The target is the chi subunit of DNA polymerase III from Gammaproteobacteria.

Target sequence: MSNVRFYLLDETNDTHQQPAHFALACLLATRSYRQKQKCLVYCQDQQQAEQFDELLWQLPNDAFVPHNLSGEGPVGGAPVEICWQTPSQFNRPILINLADNIPDFHQRFRQVIDFVPAKEQLKPQARERYKQYRALGNQLDTLPASSINETQNNG

Starting minibinder sequence: SELERTMSDLREALRRLKRFLEEDPDLVSPRVKKALEKNYEKGEEILSKVERIVESGEGEVSERLKENAKAALEMIQELIDREVDNQ

Modelled complex:
């Protein structure tokens, strides 16, 4: 059983240059690192993993967040590790899912983060992921994307 | 000071990383090489910002920038350790 949190994006989160949830995931990965909790970012494929890797160098623009693609970092991996295949080890408390489907290994993590996009045509797939997480016995909650800034402001 | 030590260590770590990239580029895959180059670029950017503030004497290095410098130092030292240990 994992705690699965969905962040609800709205149209203000769209940048047109990147999938909207990638920018939010950069902020969440940064928060995880600052809280000294290692995370794994799971992507749909290698191209998306490389895209997210580049984006994390840029966002947040006032941070250095140690990260690497799986297999390319220090022994044991950086605090933020990015993959597109099933990891060989499960030694991190947080999973950030950027892929279209739920990862079959998600219950190896204490916390799973997922997203609901703002565009209506993209919502059905996110709803399917939500139903699948729930059917597998996870605890689910939902927060607006704006709550990330509120958490930082509170403390 | 802790900041002066961090700057000195980061400068040394960056020098070592640069030497590795210049002398042994074939020991790692092109993707790993790109990752090392990016860490070097960002580490240099941070060190330069800190050095400018310290040398100017007209302000203090922010806590966020100090945190970035320490994070860069730790990551780069671990990357160097990995590459040396893999020889």

Every structure and effect described here comes from computational prediction, not measurement.

## Trial 1

What do the binder substitutions R to L at position 31, N to E at 39 and L to F at 79 do to the interaction?

They are predicted to loosen it greatly, so the starting design remains the template, the best design so far, on which each trial builds. Originally, binder R31 forms salt bridges with target E50 and E72, while binder N39 and L79 touch target W57 and G73, respectively. The variant cannot be placed reliably, leaving the cause open.

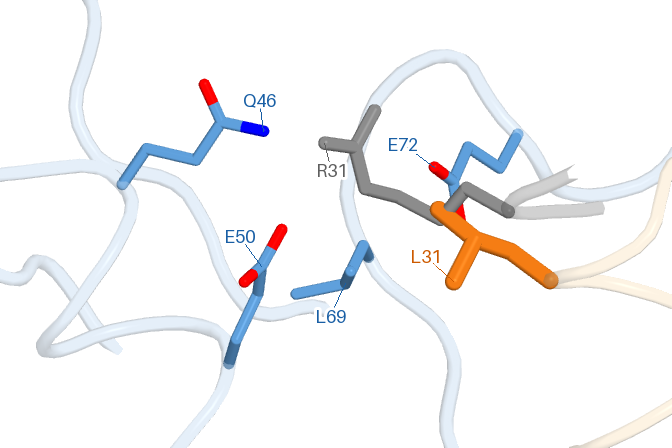
R to L at position 31, with the old side chain gray, the new one orange, and target Q46, E50, L69 and E72 blue. Each close-up shows one of several predicted models, with close polar atoms joined by dashes; the text goes by what most predictions agree on, which may be fewer bonds.

## Trial 2

What happens to binding with N to Y at position 68, A to W at 72, M to V at 75 and R to Y at 82?

Predicted binding drops sharply, and the template stands. In it, binder N68, A72 and M75 surround target F64, and binder R82 hydrogen-bonds to the backbone of target G71 and G73. Two added aromatic side chains might crowd F64, but no dependable complex emerges to confirm this.

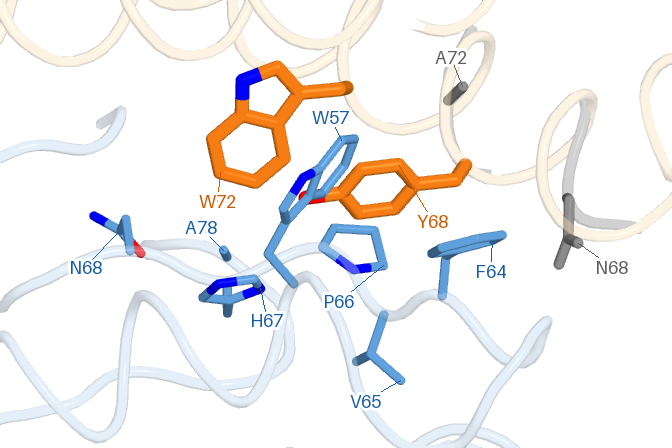
N to Y at position 68 and A to W at 72, near target W57, F64 and P66.

## Trial 3

Is combining V to N at position 32, K to I at 38 and N to F at 68 an upgrade?

No, it is a large predicted downgrade and is discarded. Binder V32 and K38 originally meet target E72 and W57, and binder N68 hydrogen-bonds to the backbone of target D62 and F64. The new arrangement is uncertain, though two setbacks now suggest that rings fit position 68 poorly.

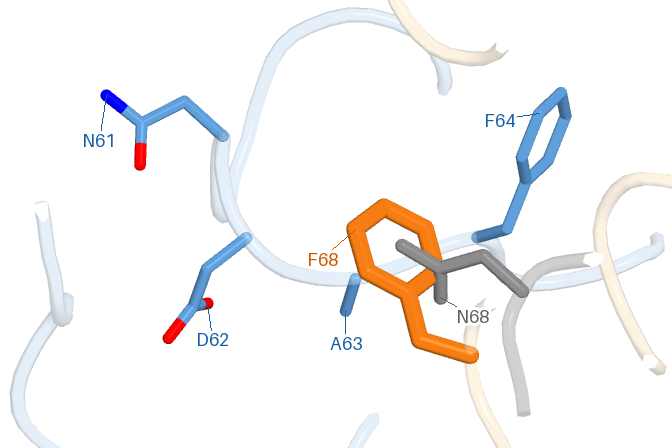
N to F at position 68, beside target D62, A63 and F64.

## Trial 4

Do K to R at position 38, N to Y at 39 and E to K at 78 leave binding better or worse?

Far better, by prediction, and this becomes the template. Where binder N39 touched only target W57, Y39 lies against W57, F64 and P66 and hydrogen-bonds to target N68 and the H67 backbone. Tyrosine's ring and hydroxyl plausibly suit this hydrophobic patch with its polar edge. Binder R38 stays on target W57 and adds a salt bridge to E54, while position 78 still touches target P74. The three substitutions share the credit.

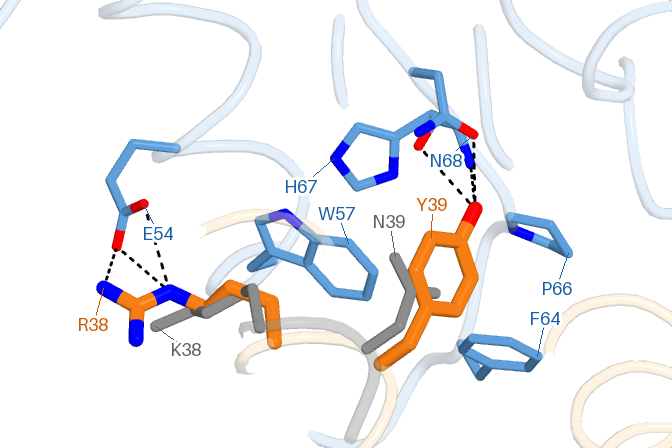
N to Y at position 39 and K to R at 38, with target E54, W57, F64, P66, H67 and N68.

## Trial 5

Do E to N at position 45, K to R at 49, A to L at 72 and R to A at 82 improve recognition of the target?

No, predicted recognition worsens greatly, and none is kept. Binder A82 loses arginine's hydrogen bonds to the backbone of target G71 and G73, a likely cost. Binder L72 still touches target F64, and binder R49 still pairs with target D62. Removing binder E45's negative charge from beside that aspartate evidently does not compensate.

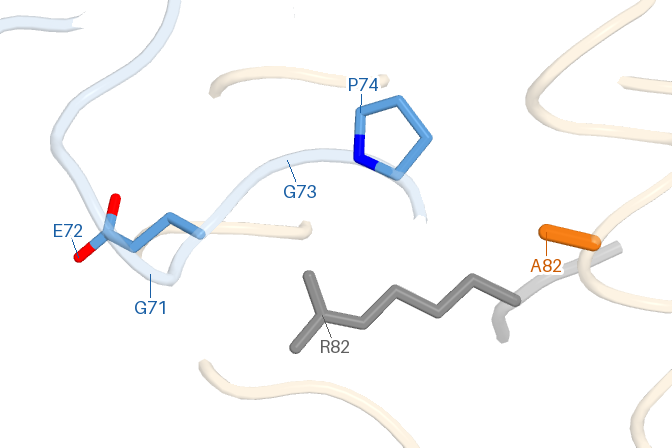
R to A at position 82, with target G71 through P74.

## Trial 6

How would R to E at position 31, K to S at 42 and L to Y at 79 change engagement with the target?

Modelled engagement weakens severely, so the template stays. Reversing the charge at position 31 removes salt bridges to target E50 and E72 and probably introduces repulsion. Binder S42 retains contact with target F64. Binder Y79 adds hydrogen bonds to target N68 and the E72 backbone, showing that new bonds need not mean a better design.

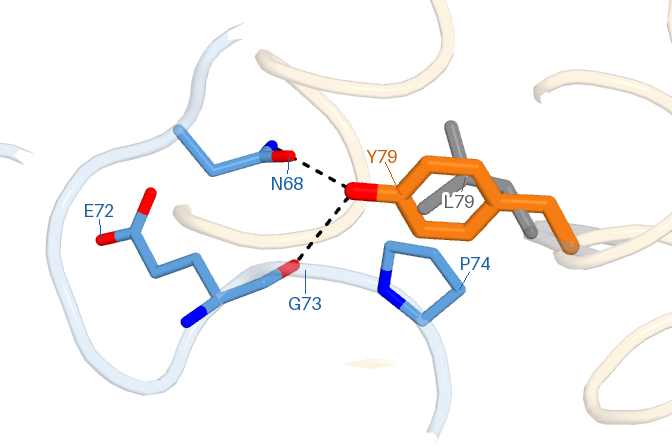
L to Y at position 79, with target N68, E72, G73 and P74.

## Trial 7

What do Y to I at position 39, L to N at 79 and R to L at 82 do to the interaction?

They loosen it greatly in the prediction and are dropped. Of tyrosine's target partners, binder I39 keeps only W57. Binder N79 loses hold of target G73 and P74, and binder L82 merely grazes that loop, without arginine's hydrogen bonds. Any of these losses could contribute.

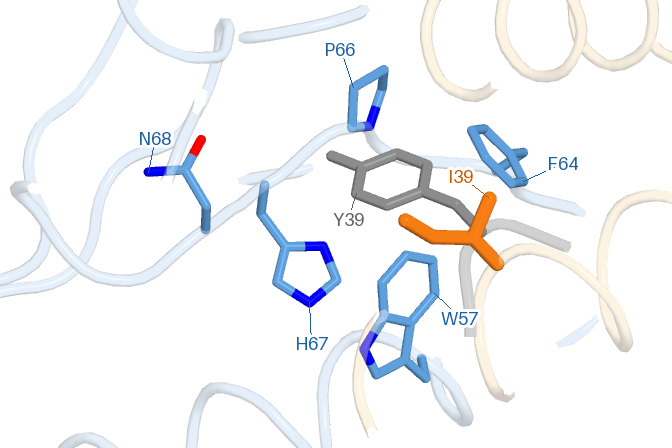
Y to I at position 39, with target W57, F64, P66, H67 and N68.

## Trial 8

What happens to binding with K to R at position 33 and Q to R at both 77 and 87?

Predicted binding stays about the same, and the template is retained. None of these positions makes lasting contact with the target before or after, so extra positive charge here seems to matter little.

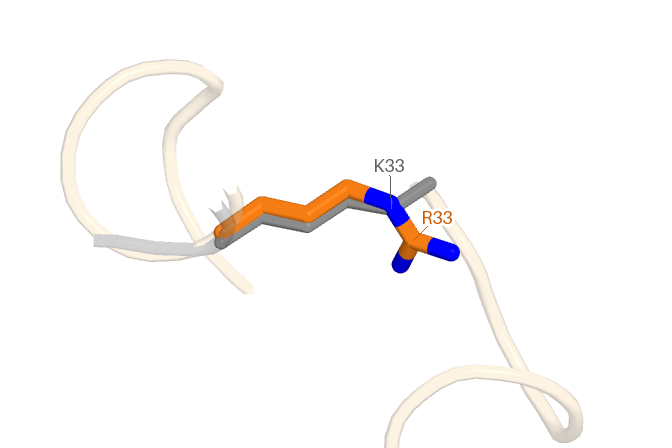
K to R at position 33, with no target residue near enough to show.

## Trial 9

Is combining V to M at position 32, Y to L at 39 and N to D at 68 an upgrade?

No, it is a predicted downgrade and is set aside. Binder M32 and D68 preserve contact with target E72 and F64, respectively. Binder L39 covers target W57 and F64 but gives up P66 and both hydrogen bonds, suggesting that hydrophobicity alone does not replace tyrosine. Binder M75 also slips off target P74 and A78.

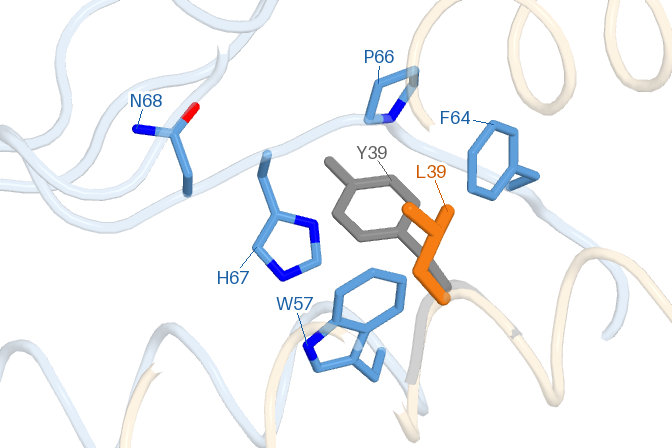
Y to L at position 39, with target W57, F64, P66, H67 and N68.

## Trial 10

Do R to K at position 38, R to E at 64, N to D at 68 and M to Y at 75 leave binding better or worse?

Neither: predicted binding is about equal, and the template stands. Binder K38 preserves the salt bridge to target E54, and binder D68 stays on target F64. Binder Y75 keeps target P66 and P74, trading A78 for P79. Binder E64 turns a like-charge pairing with target R34 into a salt bridge, yet the set gains nothing, which the contacts do not explain.

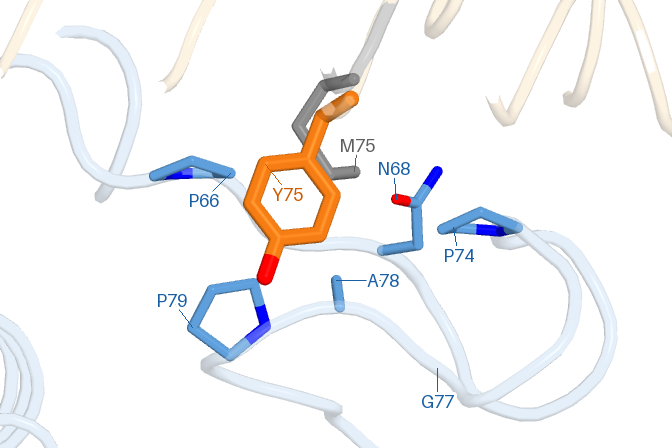
M to Y at position 75, among target P66, P74, A78 and P79.

## Trial 11

Do A to L at position 35, Y to W at 39, K to M at 78 and R to A at 82 improve recognition?

No, computed recognition is far worse, and none carries forward. Binder W39 covers target W57, F64 and P66 but lacks tyrosine's hydrogen bonds, and binder A82 loses those to target G71 and G73. New packing, by binder L35 on target E72 and binder M78 on target A78 and P79, apparently cannot make up the difference.

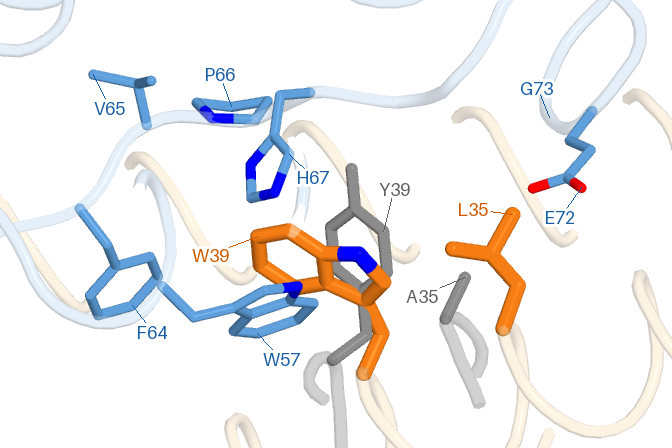
Y to W at position 39 and A to L at 35, with target W57, F64, P66 and E72.

## Trial 12

How would V to N at position 32, K to H at 49, R to Y at 64 and L to T at 79 change engagement?

Predicted engagement weakens greatly, leaving the template in place. Binder H49 loses the salt bridge to target D62, and the smaller T79 no longer reaches target P74. Binder N32 exchanges packing against target E72 for a hydrogen bond to the G73 backbone, while binder Y64 remains against target R34. The cost may be spread over several sites.

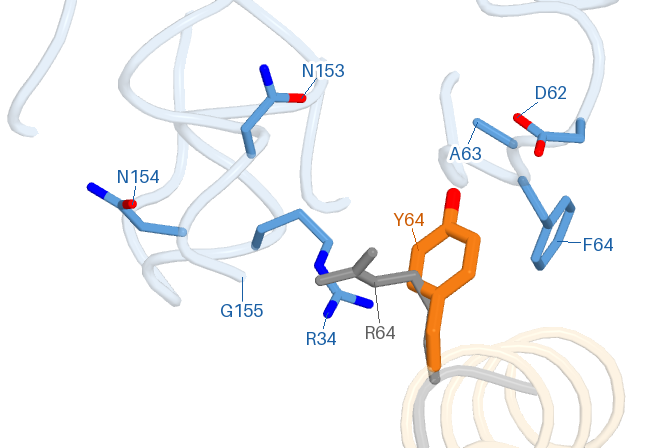
R to Y at position 64, near target R34, D62 and G155.

## Trial 13

What do K to R at position 33, R to K at 38, I to L at 46 and R to K at 82 do to the interaction?

Nothing notable: the predicted interaction holds, and the template is unchanged. Binder K38 still pairs with target E54, binder L46 still meets target F64, and position 33 stays out of contact. Binder K82 loses the backbone hydrogen bond to target G71 but keeps that to G73, suggesting that a long, positive hydrogen-bond donor suffices.

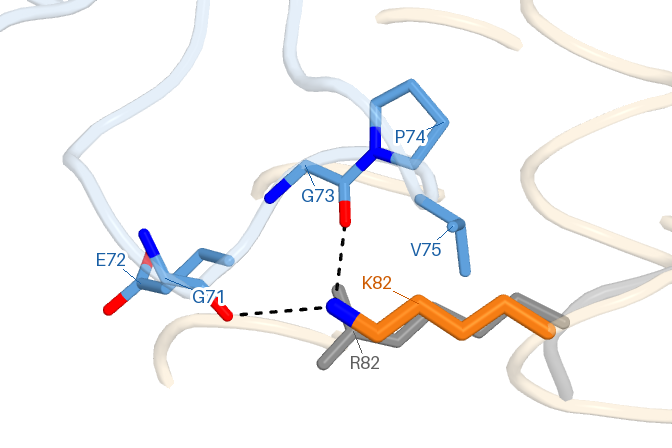
R to K at position 82, with target G71 through V75.

## Trial 14

What happens to binding with V to K at position 32, R to M at 38, Y to N at 39 and K to R at 49?

Predicted binding decreases, and the variant is dropped. Binder N39 again reaches only target W57. Uncharged binder M38 loses the salt bridge to target E54, and binder R49 this time loses the one to target D62. Binder K32 still touches target E72. The decline fits a role for positions 38 and 39 in trial 4, without separating them.

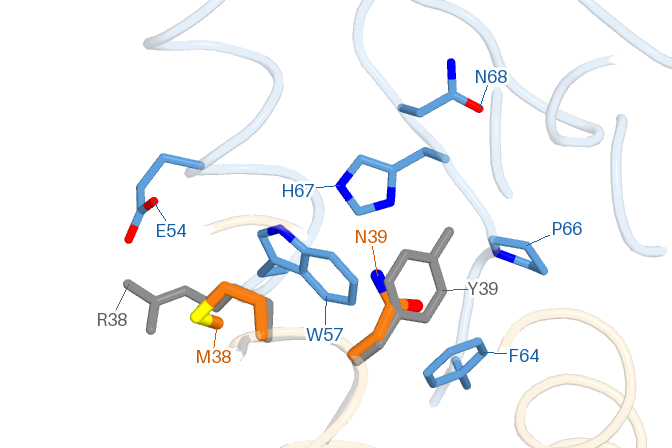
Y to N at position 39 and R to M at 38, with target E54, W57, F64 and P66.

## Trial 15

Is combining P to G at position 25, S to N at 48, E to W at 83 and Q to R at 87 an upgrade?

Yes, it is a predicted upgrade and becomes the template. Binder E83 had no stable contact, whereas W83 rests against target E72 and hydrogen-bonds to its backbone. This also removes a negative charge near an acidic residue. The other three positions stay off the target, making W83 the likeliest contributor, though it is not tested alone. The gain comes despite binder R31 losing target E50 and L69.

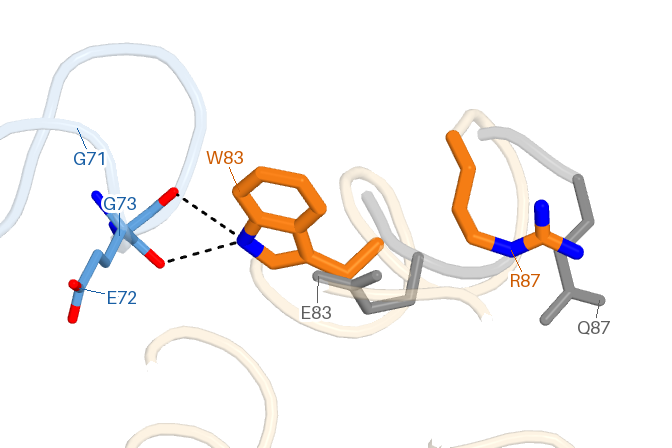
E to W at position 83 and Q to R at 87, with target G71, E72 and G73.

## Trial 16

Do R to K at position 38, M to D at 75 and L to F at 79 leave binding better or worse?

Far worse, by prediction, so none is kept. Binder D75 gains a hydrogen bond to target Y33 but loses P74 and A78, and placing a charge among the target's nonpolar prolines is probably costly. Binder F79 adds contact with target N68, while binder Y39 loses its bond to the target H67 backbone, perhaps through crowding. Binder K38 here loses the salt bridge to target E54.

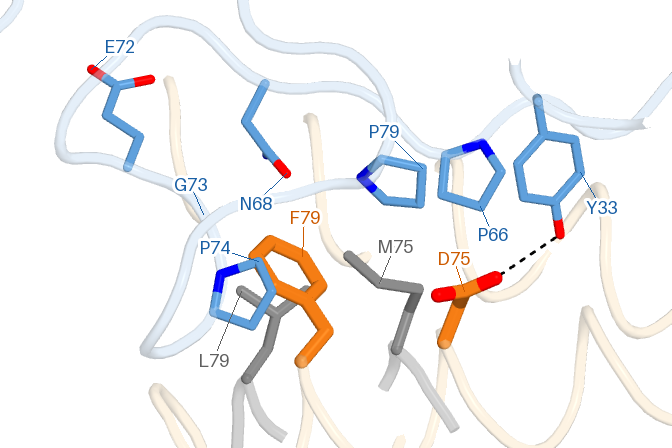
M to D at position 75 and L to F at 79, with target Y33, P66, N68, P74 and P79.

## Trial 17

Do S to D at position 8, R to K at 38, N to D at 48 and Q to R at 77 improve recognition?

No, predicted recognition is essentially unaffected, and the template stays. Binder K38 reproduces arginine's contacts with target E54 and W57, and the other positions have no consistent target partner in either design.

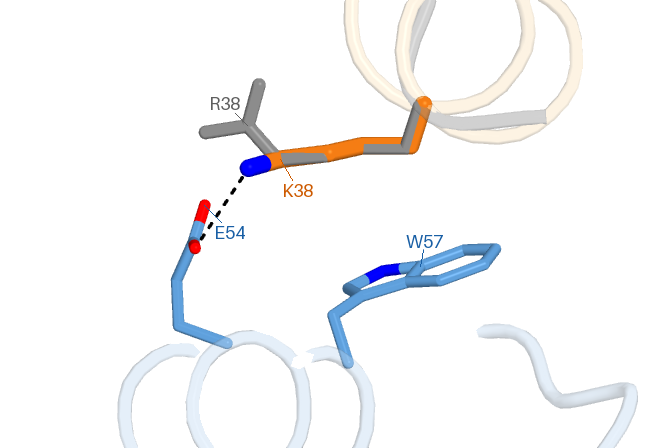
R to K at position 38, with target E54 and W57.

## Trial 18

How would R to G at position 31, A to E at 35, A to S at 71 and L to P at 79 change engagement?

It is expected to weaken greatly, and the variant is discarded. In the template, binder R31 and A35 lie by target E72, binder A71 touches target F64, and binder L79 meets target G73 and P74. Glycine and proline may destabilize the binder's helices, and the new glutamate may repel target E72, but the modelled complex is too uncertain to tell.

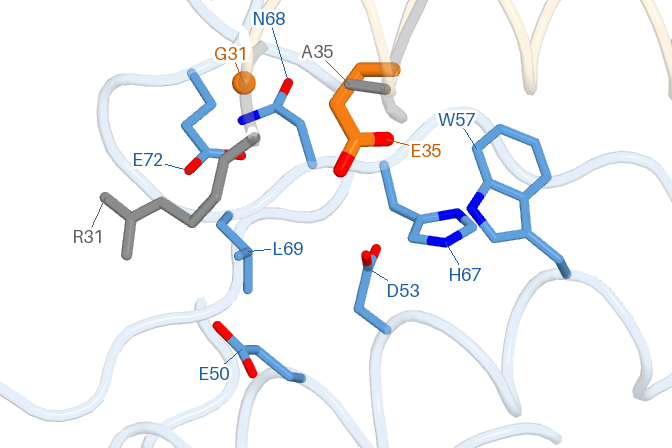
A to E at position 35 and R to G at 31, with target E50, W57, N68 and E72.

## What the predictions favor

The best design comes from trial 15 and also carries the substitutions of trial 4. It is predicted to bind far better than the start, with a confidently modelled interface.

Final sequence: SELERTMSDLREALRRLKRFLEEDGDLVSPRVKKALERYYEKGEEILNKVERIVESGEGEVSERLKENAKAALEMIQKLIDRWVDNR

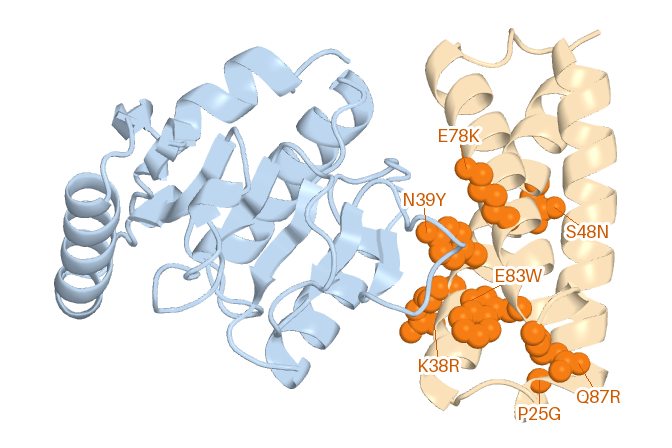
The final complex, with the target pale blue, the binder pale orange and side chains that differ from the start as orange spheres.

Because substitutions always come in groups, each positional preference is an inference. On the binder's second helix, the predictions favor tyrosine at 39, covering target W57 and F64 while hydrogen-bonding to H67 and N68. Positive binder residues at 31, 34, 38 and 49 complement target E72, E54 and D62, with arginine or lysine serving at 38. Binder K42 and an aliphatic residue at 46 help enclose target F64.

On the third helix, they favor compact residues at 68, 71 and 72 against target F64. Along the target's loop from G71 to V75, they favor methionine or tyrosine at binder position 75, leucine at 79, arginine or lysine at 82 to bond with the backbone, and probably tryptophan at 83.

The predictions argue against replacing binder Y39 or L79, removing the positive charge at 31 or 82, placing aromatic rings at 68, enlarging A35 or A72, and putting an acidic side chain at 75.